Changing a nanobody against a DUF732 domain-containing protein

The target is a DUF732 domain-containing protein from Geodermatophilaceae: MAACGGEADEEAVQTAPAAEPAEPTEPYDVYLEEMDSAGLTPEVKPDEAVSVAGNTCDNTLPEMREFLTTMQTLYTGTEYDHFLEGRAYFIDAYCPNIRVVYDAATEAVAGVIVPPAGS

The starting nanobody, numbered sequentially along its chain, was: QVQLQESGGGLVQAGDSLRLSCAASGRTSRIYAMGWFRQAPGKEREFVAGIIWSSGTTHYADFVKGRFTISRDNVKNTVYLQMNSLKPEDTAVYYCAAKTYAASLAREETYRYWGQGTQVTVSS

Predicted starting complex, target first:
């Protein structure tokens, strides 16, 4: 018998067990939720997050461009796309004010207006 | 995390105009760009138009030839495709899509979120 509860069929929900998970509030959990929703494996581990944020959230545009260029040598094709997407989610979770710098740097390195050949 | 809902499709005659809408909801602050794609029966899905959310920069497929215009309303988190001078070959299901990071606007594989599509049929 739930503390508030009747014994109705809704008693399956009468101790409002966490029937729906609340939106996460910790930055790493927000990042994980976005990565999971996108079907991506987190590239920043929990014990690295504060360090990665400290390095990333202070980047100027040139520093971000240099970082993304370096990462381009480590990832190829789809892996680089997945890295770029995942890092956007990390930045959104830890320092969303830097997202504009990240987007500008990514545009510079990856290019966003590529003429389609007739598609 | 982001849900997209297209509207505005329908049956029209050649030469008519239609405006498609795509409302984004959920974690829309993560959207970098939105685009429209279309798929005619028996054909591959193809890029139509894209817009970068923050700058409003647009890009169009060559077949558009100035007939379509993509635009956005940041307050409503909605993107539009104004389609003028419609031709029978524009008949297709039109899909709205969104991506969360910078990449070519025309690359279908970089778009994470997709709407269900809205049918546009242009009779001669």
């Amino acid at each position: 018998m739930a503390a508030c509860g009747g014994e109705a069929d809704e008693e399956a929900v009468q101790t409002a067990p966490a029937a729906e998970p609340a939106e996460p509030t910790e930055p790493y959990d927000v990042y994980l939720e976005e990565m999971d929703s996108a079907g991506l494996t987190p590239e920043v581990k929990p014990d690295e997050a504060v360090s990665v944020a400290g390095n990333t959230c202070d980047n100027t545009l040139p520093e971000m461009r240099e970082f993304l260029t370096t990462m381009q040598t480590l990832y190829t094709g789809t892996e680089y796309d997945h890295f770029l997407e995942g890092r956007a989610y990390f930045i959104d979770a830890y320092c969303p004010n830097i997202r504009v710098v990240y987007d500008a740097a990514t545009e510079a390195v990856a290019g966003v207006i590529v003429p389609p050949a007739g598609s | 995390q982001v849900q997209l809902q297209e509207s505005g499709g329908g049956l029209v005659q050649a030469g008519d105009s239609l405006r498609l809408s795509c409302a984004a909801s959920g974690r829309t602050s993560r959207i970098y760009a939105m685009g429209w794609f279309r798929q005619a029966p028996g054909k591959e899905r193809e890029f139509v138009a894209g817009i970068i959310w923050s700058s409003g920069t647009t890009h169009y497929a060559d077949f558009v030839k100035g007939r379509f215009t993509i635009s956005r309303d940041n307050v409503k988190n909605t993107v539009y495709l104004q389609m003028n001078s419609l031709k029978p070959e524009d008949t297709a299901v039109y899909y709205c899509a969104a991506k969360t990071y910078a990449a070519s606007l025309a690359r279908e594989e970089t778009y994470r979120y997709w709407g269900q599509g809205t049918q546009v049929t242009v009779s001669s």

All structures and outcomes here were computed by a structure prediction model, and no binding was measured.

The first variant was Y101R, in the binder's CDR3, where the tyrosine rested against target D81, L84 and E85. Compared with the starting design, the initial reference, predicted affinity was far lower. The model could not place this variant reliably, which suggests that a positive charge could not replace the ring, despite the acidic neighbors.

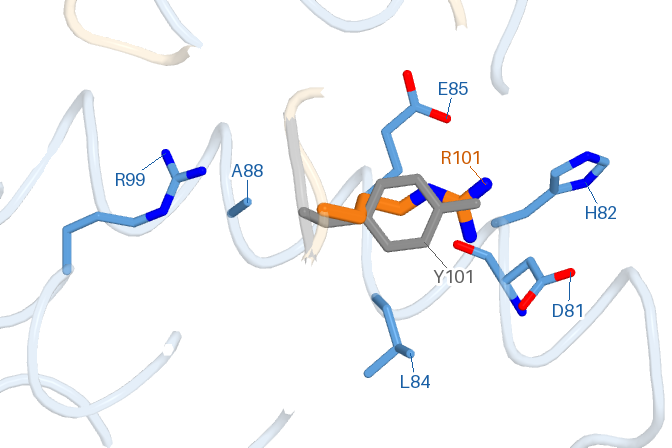
Y101R overlaid on the reference pose near target D81, L84 and E85, with the old side chain gray, the new one orange and target residues blue. These views use one predicted model apiece and draw its polar contacts as dashes; the discussion ignores those that don't recur across predictions.

Next came R27K+S104Y. In CDR1, R27 formed salt bridges with target E23, E33 and E34, while S104 in CDR3 only grazed target G111, V112 and V114. The pair was predicted to boost binding and became the reference. K27 kept the bridges to E33 and E34, and Y104 lay along the target loop from I113 to P116. Covering that nonpolar stretch plausibly helped, though neither change was tested alone.

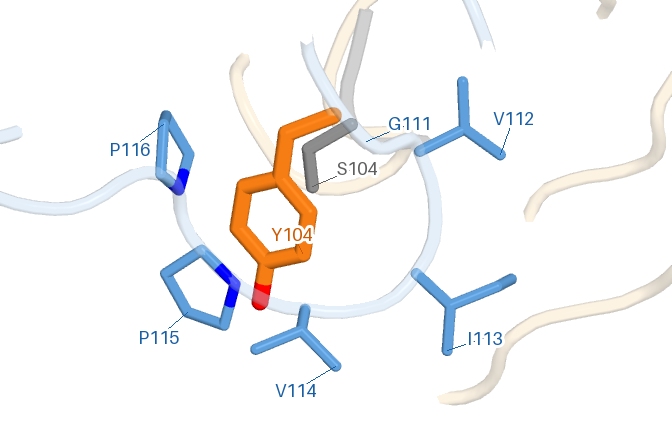
S104Y beside target residues G111 to P116.

Y101I replaced the ring lying against target D81, L84 and E85 with a branched side chain. This variant was expected to be a much weaker binder. Isoleucine reached the same residues, but binder K27, I52 and T100 lost contacts with target E33, V112 and Y89, respectively. Its different shape may have unsettled the wider interface.

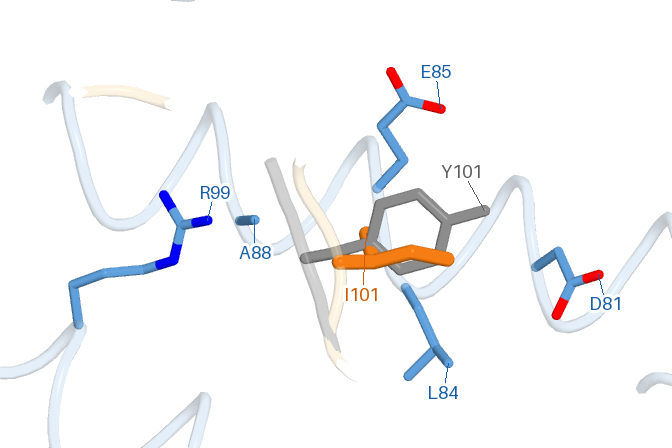
Y101I near target D81, L84 and E85.

Y32D+R112E altered two loops. Y32 in CDR1 touched target D103, E107 and V112 and hydrogen-bonded to E107. R112 in CDR3 lay against target A38, hydrogen-bonded to its backbone and formed a salt bridge with E85. Predicted affinity was much lower, and no dependable pose emerged. Both changes put negative charge near target acids, so either could have been responsible.

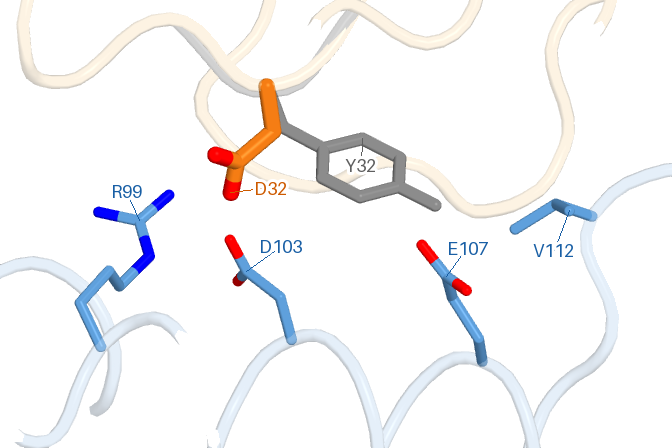
Y32D overlaid on the reference pose near target D103, E107 and V112.

A102S added a hydroxyl to a CDR3 alanine nestled against target T106 and E107. It was predicted to weaken binding greatly. Serine touched D103 and T106 instead, with no hydrogen bond to show for it, suggesting a snug site poorly suited to a polar group.

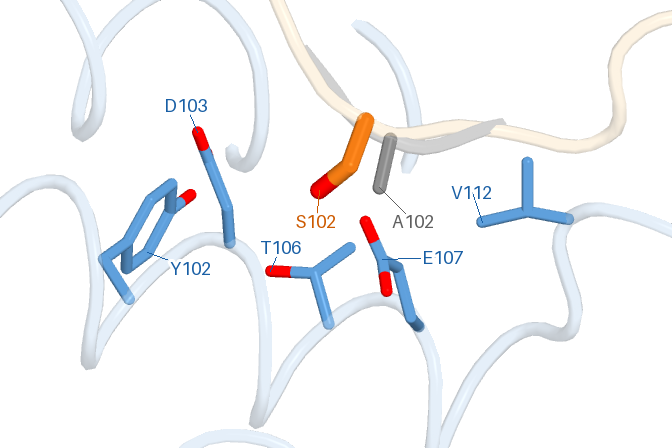
A102S among target D103, T106 and E107.

Y104F+L105E changed neighbors in CDR3. Y104 covered target I113 to P116, while L105 touched target V112 and shared a backbone hydrogen bond with it. The pair was predicted to diminish binding sharply. F104 moved toward target A110 and G111, bonding to their backbones, and E105 lost the hold on V112 and merely brushed I113. A charge beside this nonpolar loop was a plausible cause, but the missing hydroxyl could also have mattered.

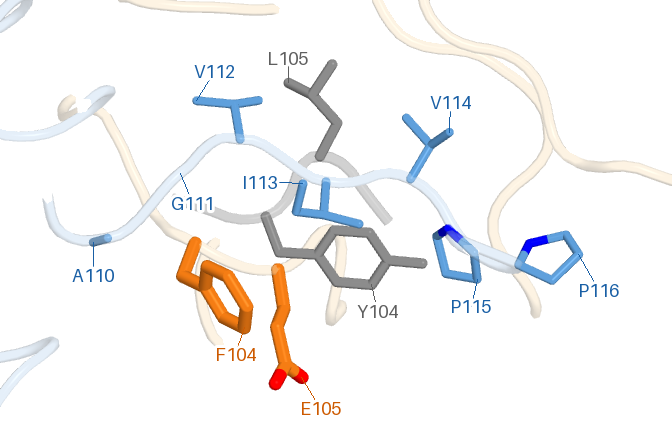
Y104F+L105E along target residues A110 to P116.

T100V swapped a hydroxyl for a methyl in CDR3. The threonine touched and hydrogen-bonded to target Y89, and its backbone bonded to target R99. Predicted affinity was higher, making this the reference. Valine kept the backbone bond and fitted against Y89 and E85, so nonpolar packing apparently outweighed the lost hydrogen bond.

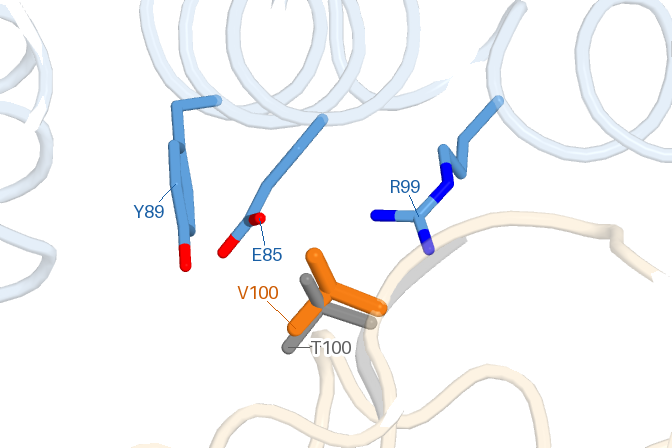
T100V beside target E85, Y89 and R99.

R30E reversed a charge in CDR1. The arginine lay against target E34 and Y89, with a salt bridge to E34 and a backbone hydrogen bond to R99. The variant was expected to be a stronger binder and was carried forward as the reference. E30 kept the backbone bond but sat near the like-charged E34, and binder L105 lost its packing against target V112. Binder Q1 gained contacts with target E34 and S37, which may have compensated, but the local contacts did not explain the result.

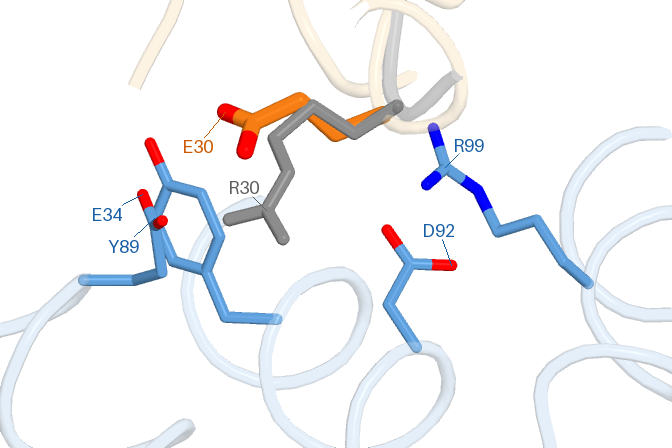
R30E near target E34, Y89, D92 and R99.

Y101K put lysine in place of the tyrosine resting on target D81, L84 and E85. Predicted affinity fell steeply. As with arginine, the model found no convincing arrangement, again suggesting that shape mattered more here than complementary charge.

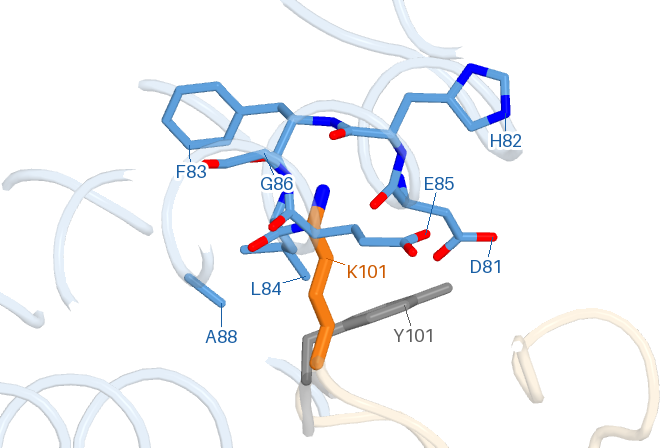
Y101K overlaid on the reference pose near target D81, L84 and E85.

In Y32T+V100I, the tyrosine had spanned target D103, E107 and V112, and the valine had touched target E85 and Y89. Together the changes were predicted to weaken binding severely. I100 kept the valine's contacts, whereas T32 hydrogen-bonded to target R99 and D103 but no longer reached E107 or V112. The lost ring seemed the likelier cause, although the larger isoleucine could have contributed.

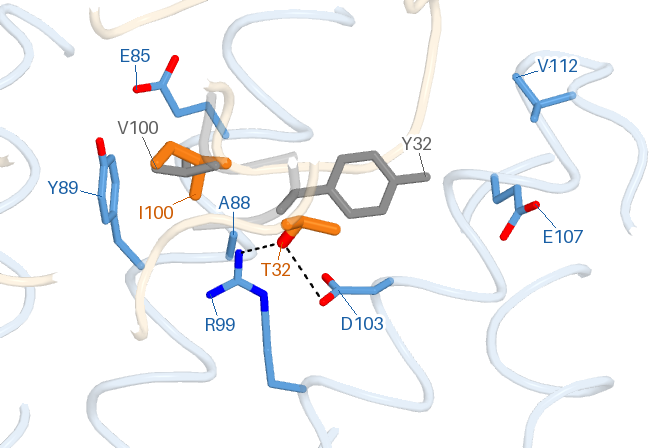
Y32T+V100I among target E85, Y89, R99, D103 and E107.

E30D shortened the glutamate that sat near target E34 and bonded through its backbone to R99. It was expected to be a weaker binder. Aspartate kept that bond and touched target Y89, but lay close to D92 as well as E34, possibly adding repulsion.

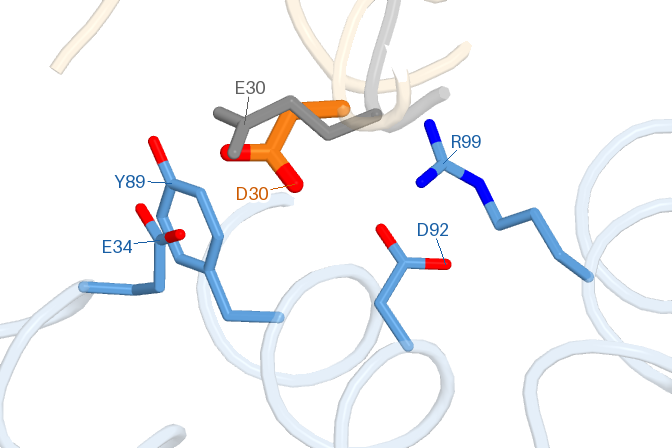
E30D near target E34, Y89, D92 and R99.

Y101H offered target D81, L84 and E85 a smaller, more polar ring than the tyrosine they had contacted. Predicted affinity was far lower. Histidine retained those neighbors and hydrogen-bonded to the D81 backbone, while binder Q1 lost its bond to target E34. A ring alone was apparently insufficient, perhaps because this one covered less nonpolar surface.

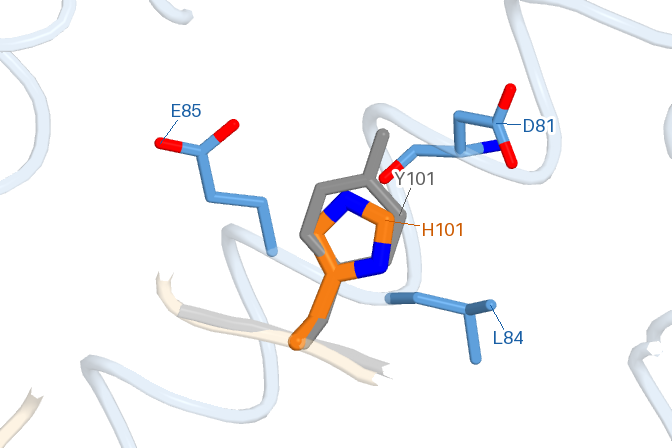
Y101H against target D81, L84 and E85.

T110V changed a CDR3 threonine that made only glancing contact with target D81. This was predicted to diminish binding. Valine's contact was equally marginal, leaving the result unexplained by the interface.

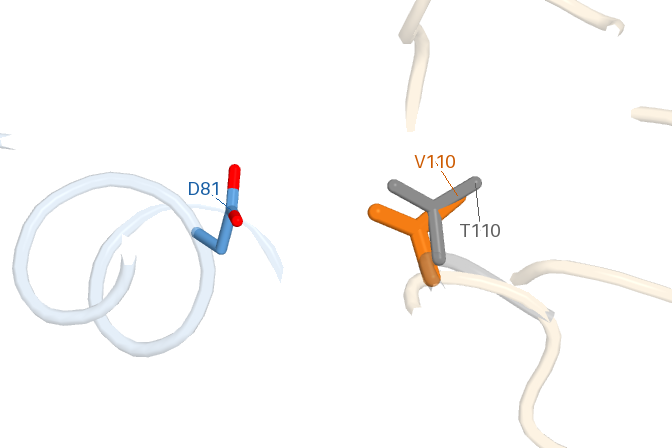
T110V near target D81.

A102Y introduced a large ring where alanine met target T106 and E107. The variant was expected to be a far weaker binder, and its position on the target was uncertain. Together with the serine result, this suggested a site that suits a small, nonpolar side chain.

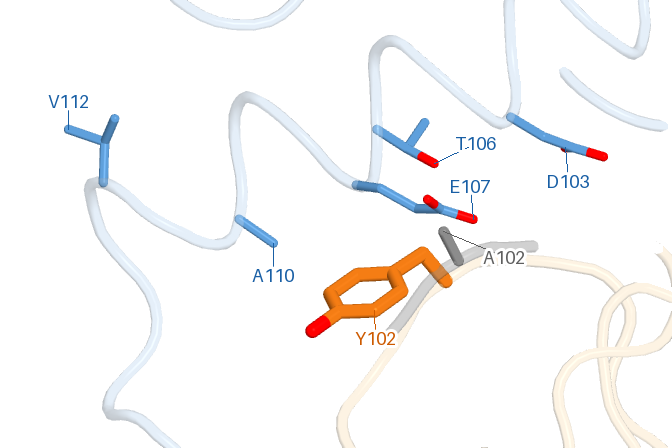
A102Y overlaid near target D103, T106 and E107.

S29K+L105F changed a CDR1 serine that skimmed target D92 and R99, along with the leucine whose backbone bonded to target V112. Predicted affinity was essentially unchanged, and the reference stayed. K29 scarcely reached R99. F105 kept the backbone bond and leaned on V112 and I113, while binder T57 lost contact with I113, so gains and losses may have canceled.

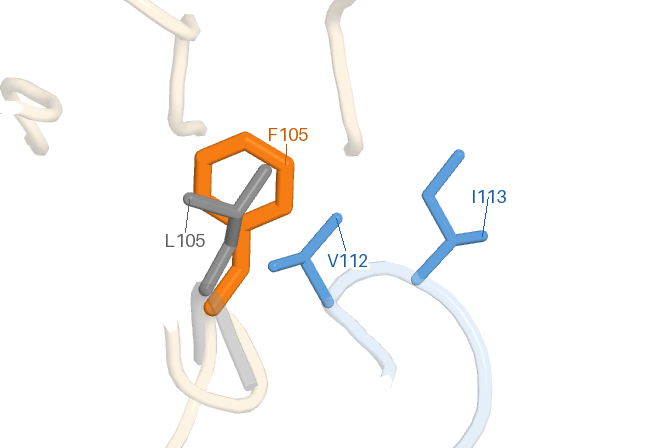
L105F beside target V112 and I113.

Y101L placed leucine where tyrosine touched target D81, L84 and E85. It was predicted to weaken binding, though less drastically than the other replacements here. Leucine held D81 and L84 but missed E85, and binder T57, A102 and R112 also lost contacts. It may have supplied part of the ring's nonpolar surface without matching its reach.

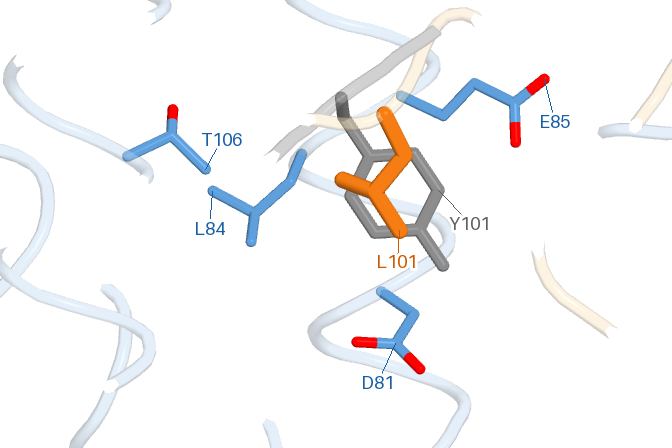
Y101L near target D81, L84 and E85.

E30Y+Y32N altered CDR1, where E30 sat near target E34 and bonded to R99, and Y32 spanned target D103, E107 and V112. Predicted affinity was much lower. Y30 hydrogen-bonded to E34 and touched Y89 and D92, but N32 contacted only D103. The pose shifted, bringing CDR2 onto target E107 and binder Q1 away from target E34 and S37. Losing the ring at 32 may have removed an anchor, though the changes were not separated.

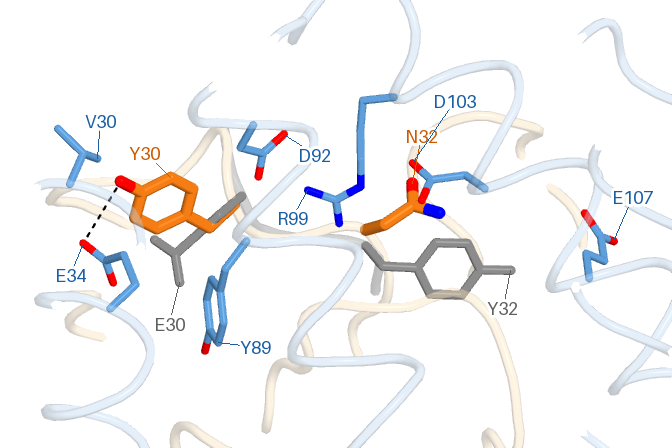
E30Y+Y32N among target E34, Y89, D92, D103 and E107.

Y32I replaced the tyrosine that touched target D103, E107 and V112 and hydrogen-bonded to E107. On its own, this change was predicted to diminish binding greatly. Isoleucine met target D103 and I113 but lost E107 and V112, suggesting that the site needed tyrosine's combination of a broad ring and a hydroxyl.

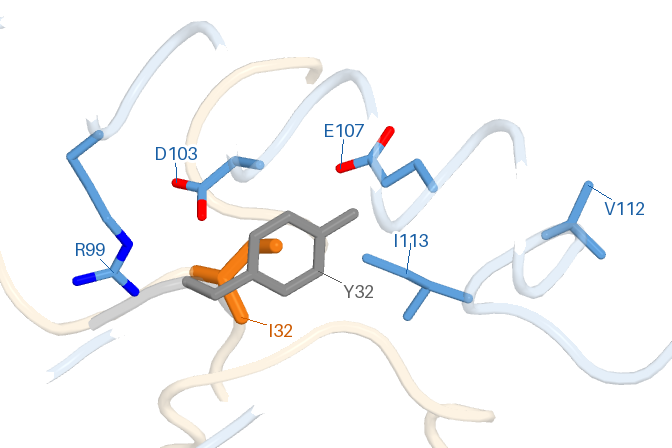
Y32I near target D103, E107, V112 and I113.

The best design overall carried R27K+R30E+T100V+S104Y. It had a confidently modelled interface and was expected to be a much stronger binder than the start. Its sequence was: QVQLQESGGGLVQAGDSLRLSCAASGKTSEIYAMGWFRQAPGKEREFVAGIIWSSGTTHYADFVKGRFTISRDNVKNTVYLQMNSLKPEDTAVYYCAAKVYAAYLAREETYRYWGQGTQVTVSS

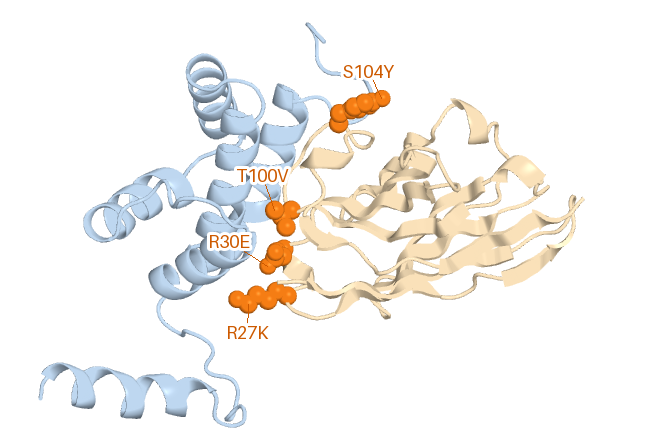
The whole final complex, with the target pale blue, the binder pale orange and the changed side chains as orange spheres.

For this target, the predictions favored a binder with Y101 against target D81, L84 and E85, Y32 reaching target D103, E107 and V112, and a small, nonpolar A102 against target T106 and E107. They also favored valine over threonine at binder position 100, beside target Y89, and glutamate over arginine or aspartate at 30. Along the target's G111 to P116 loop, they supported Y104, introduced together with K27, and a hydrophobic residue at 105 with its backbone bond to target V112 intact. Binder K27, R107 and R112 formed salt bridges with target E34, D81 and E85, respectively, though their individual worth was not established.

The predictions argued against replacing Y32 or Y101, adding bulk or polarity at 102, or exchanging binder T110 for valine. Less certainly, they disfavored acids at binder positions 105 and 112. Although the target surface was acidic, positive charge was no general remedy, and close fit appeared to count for more.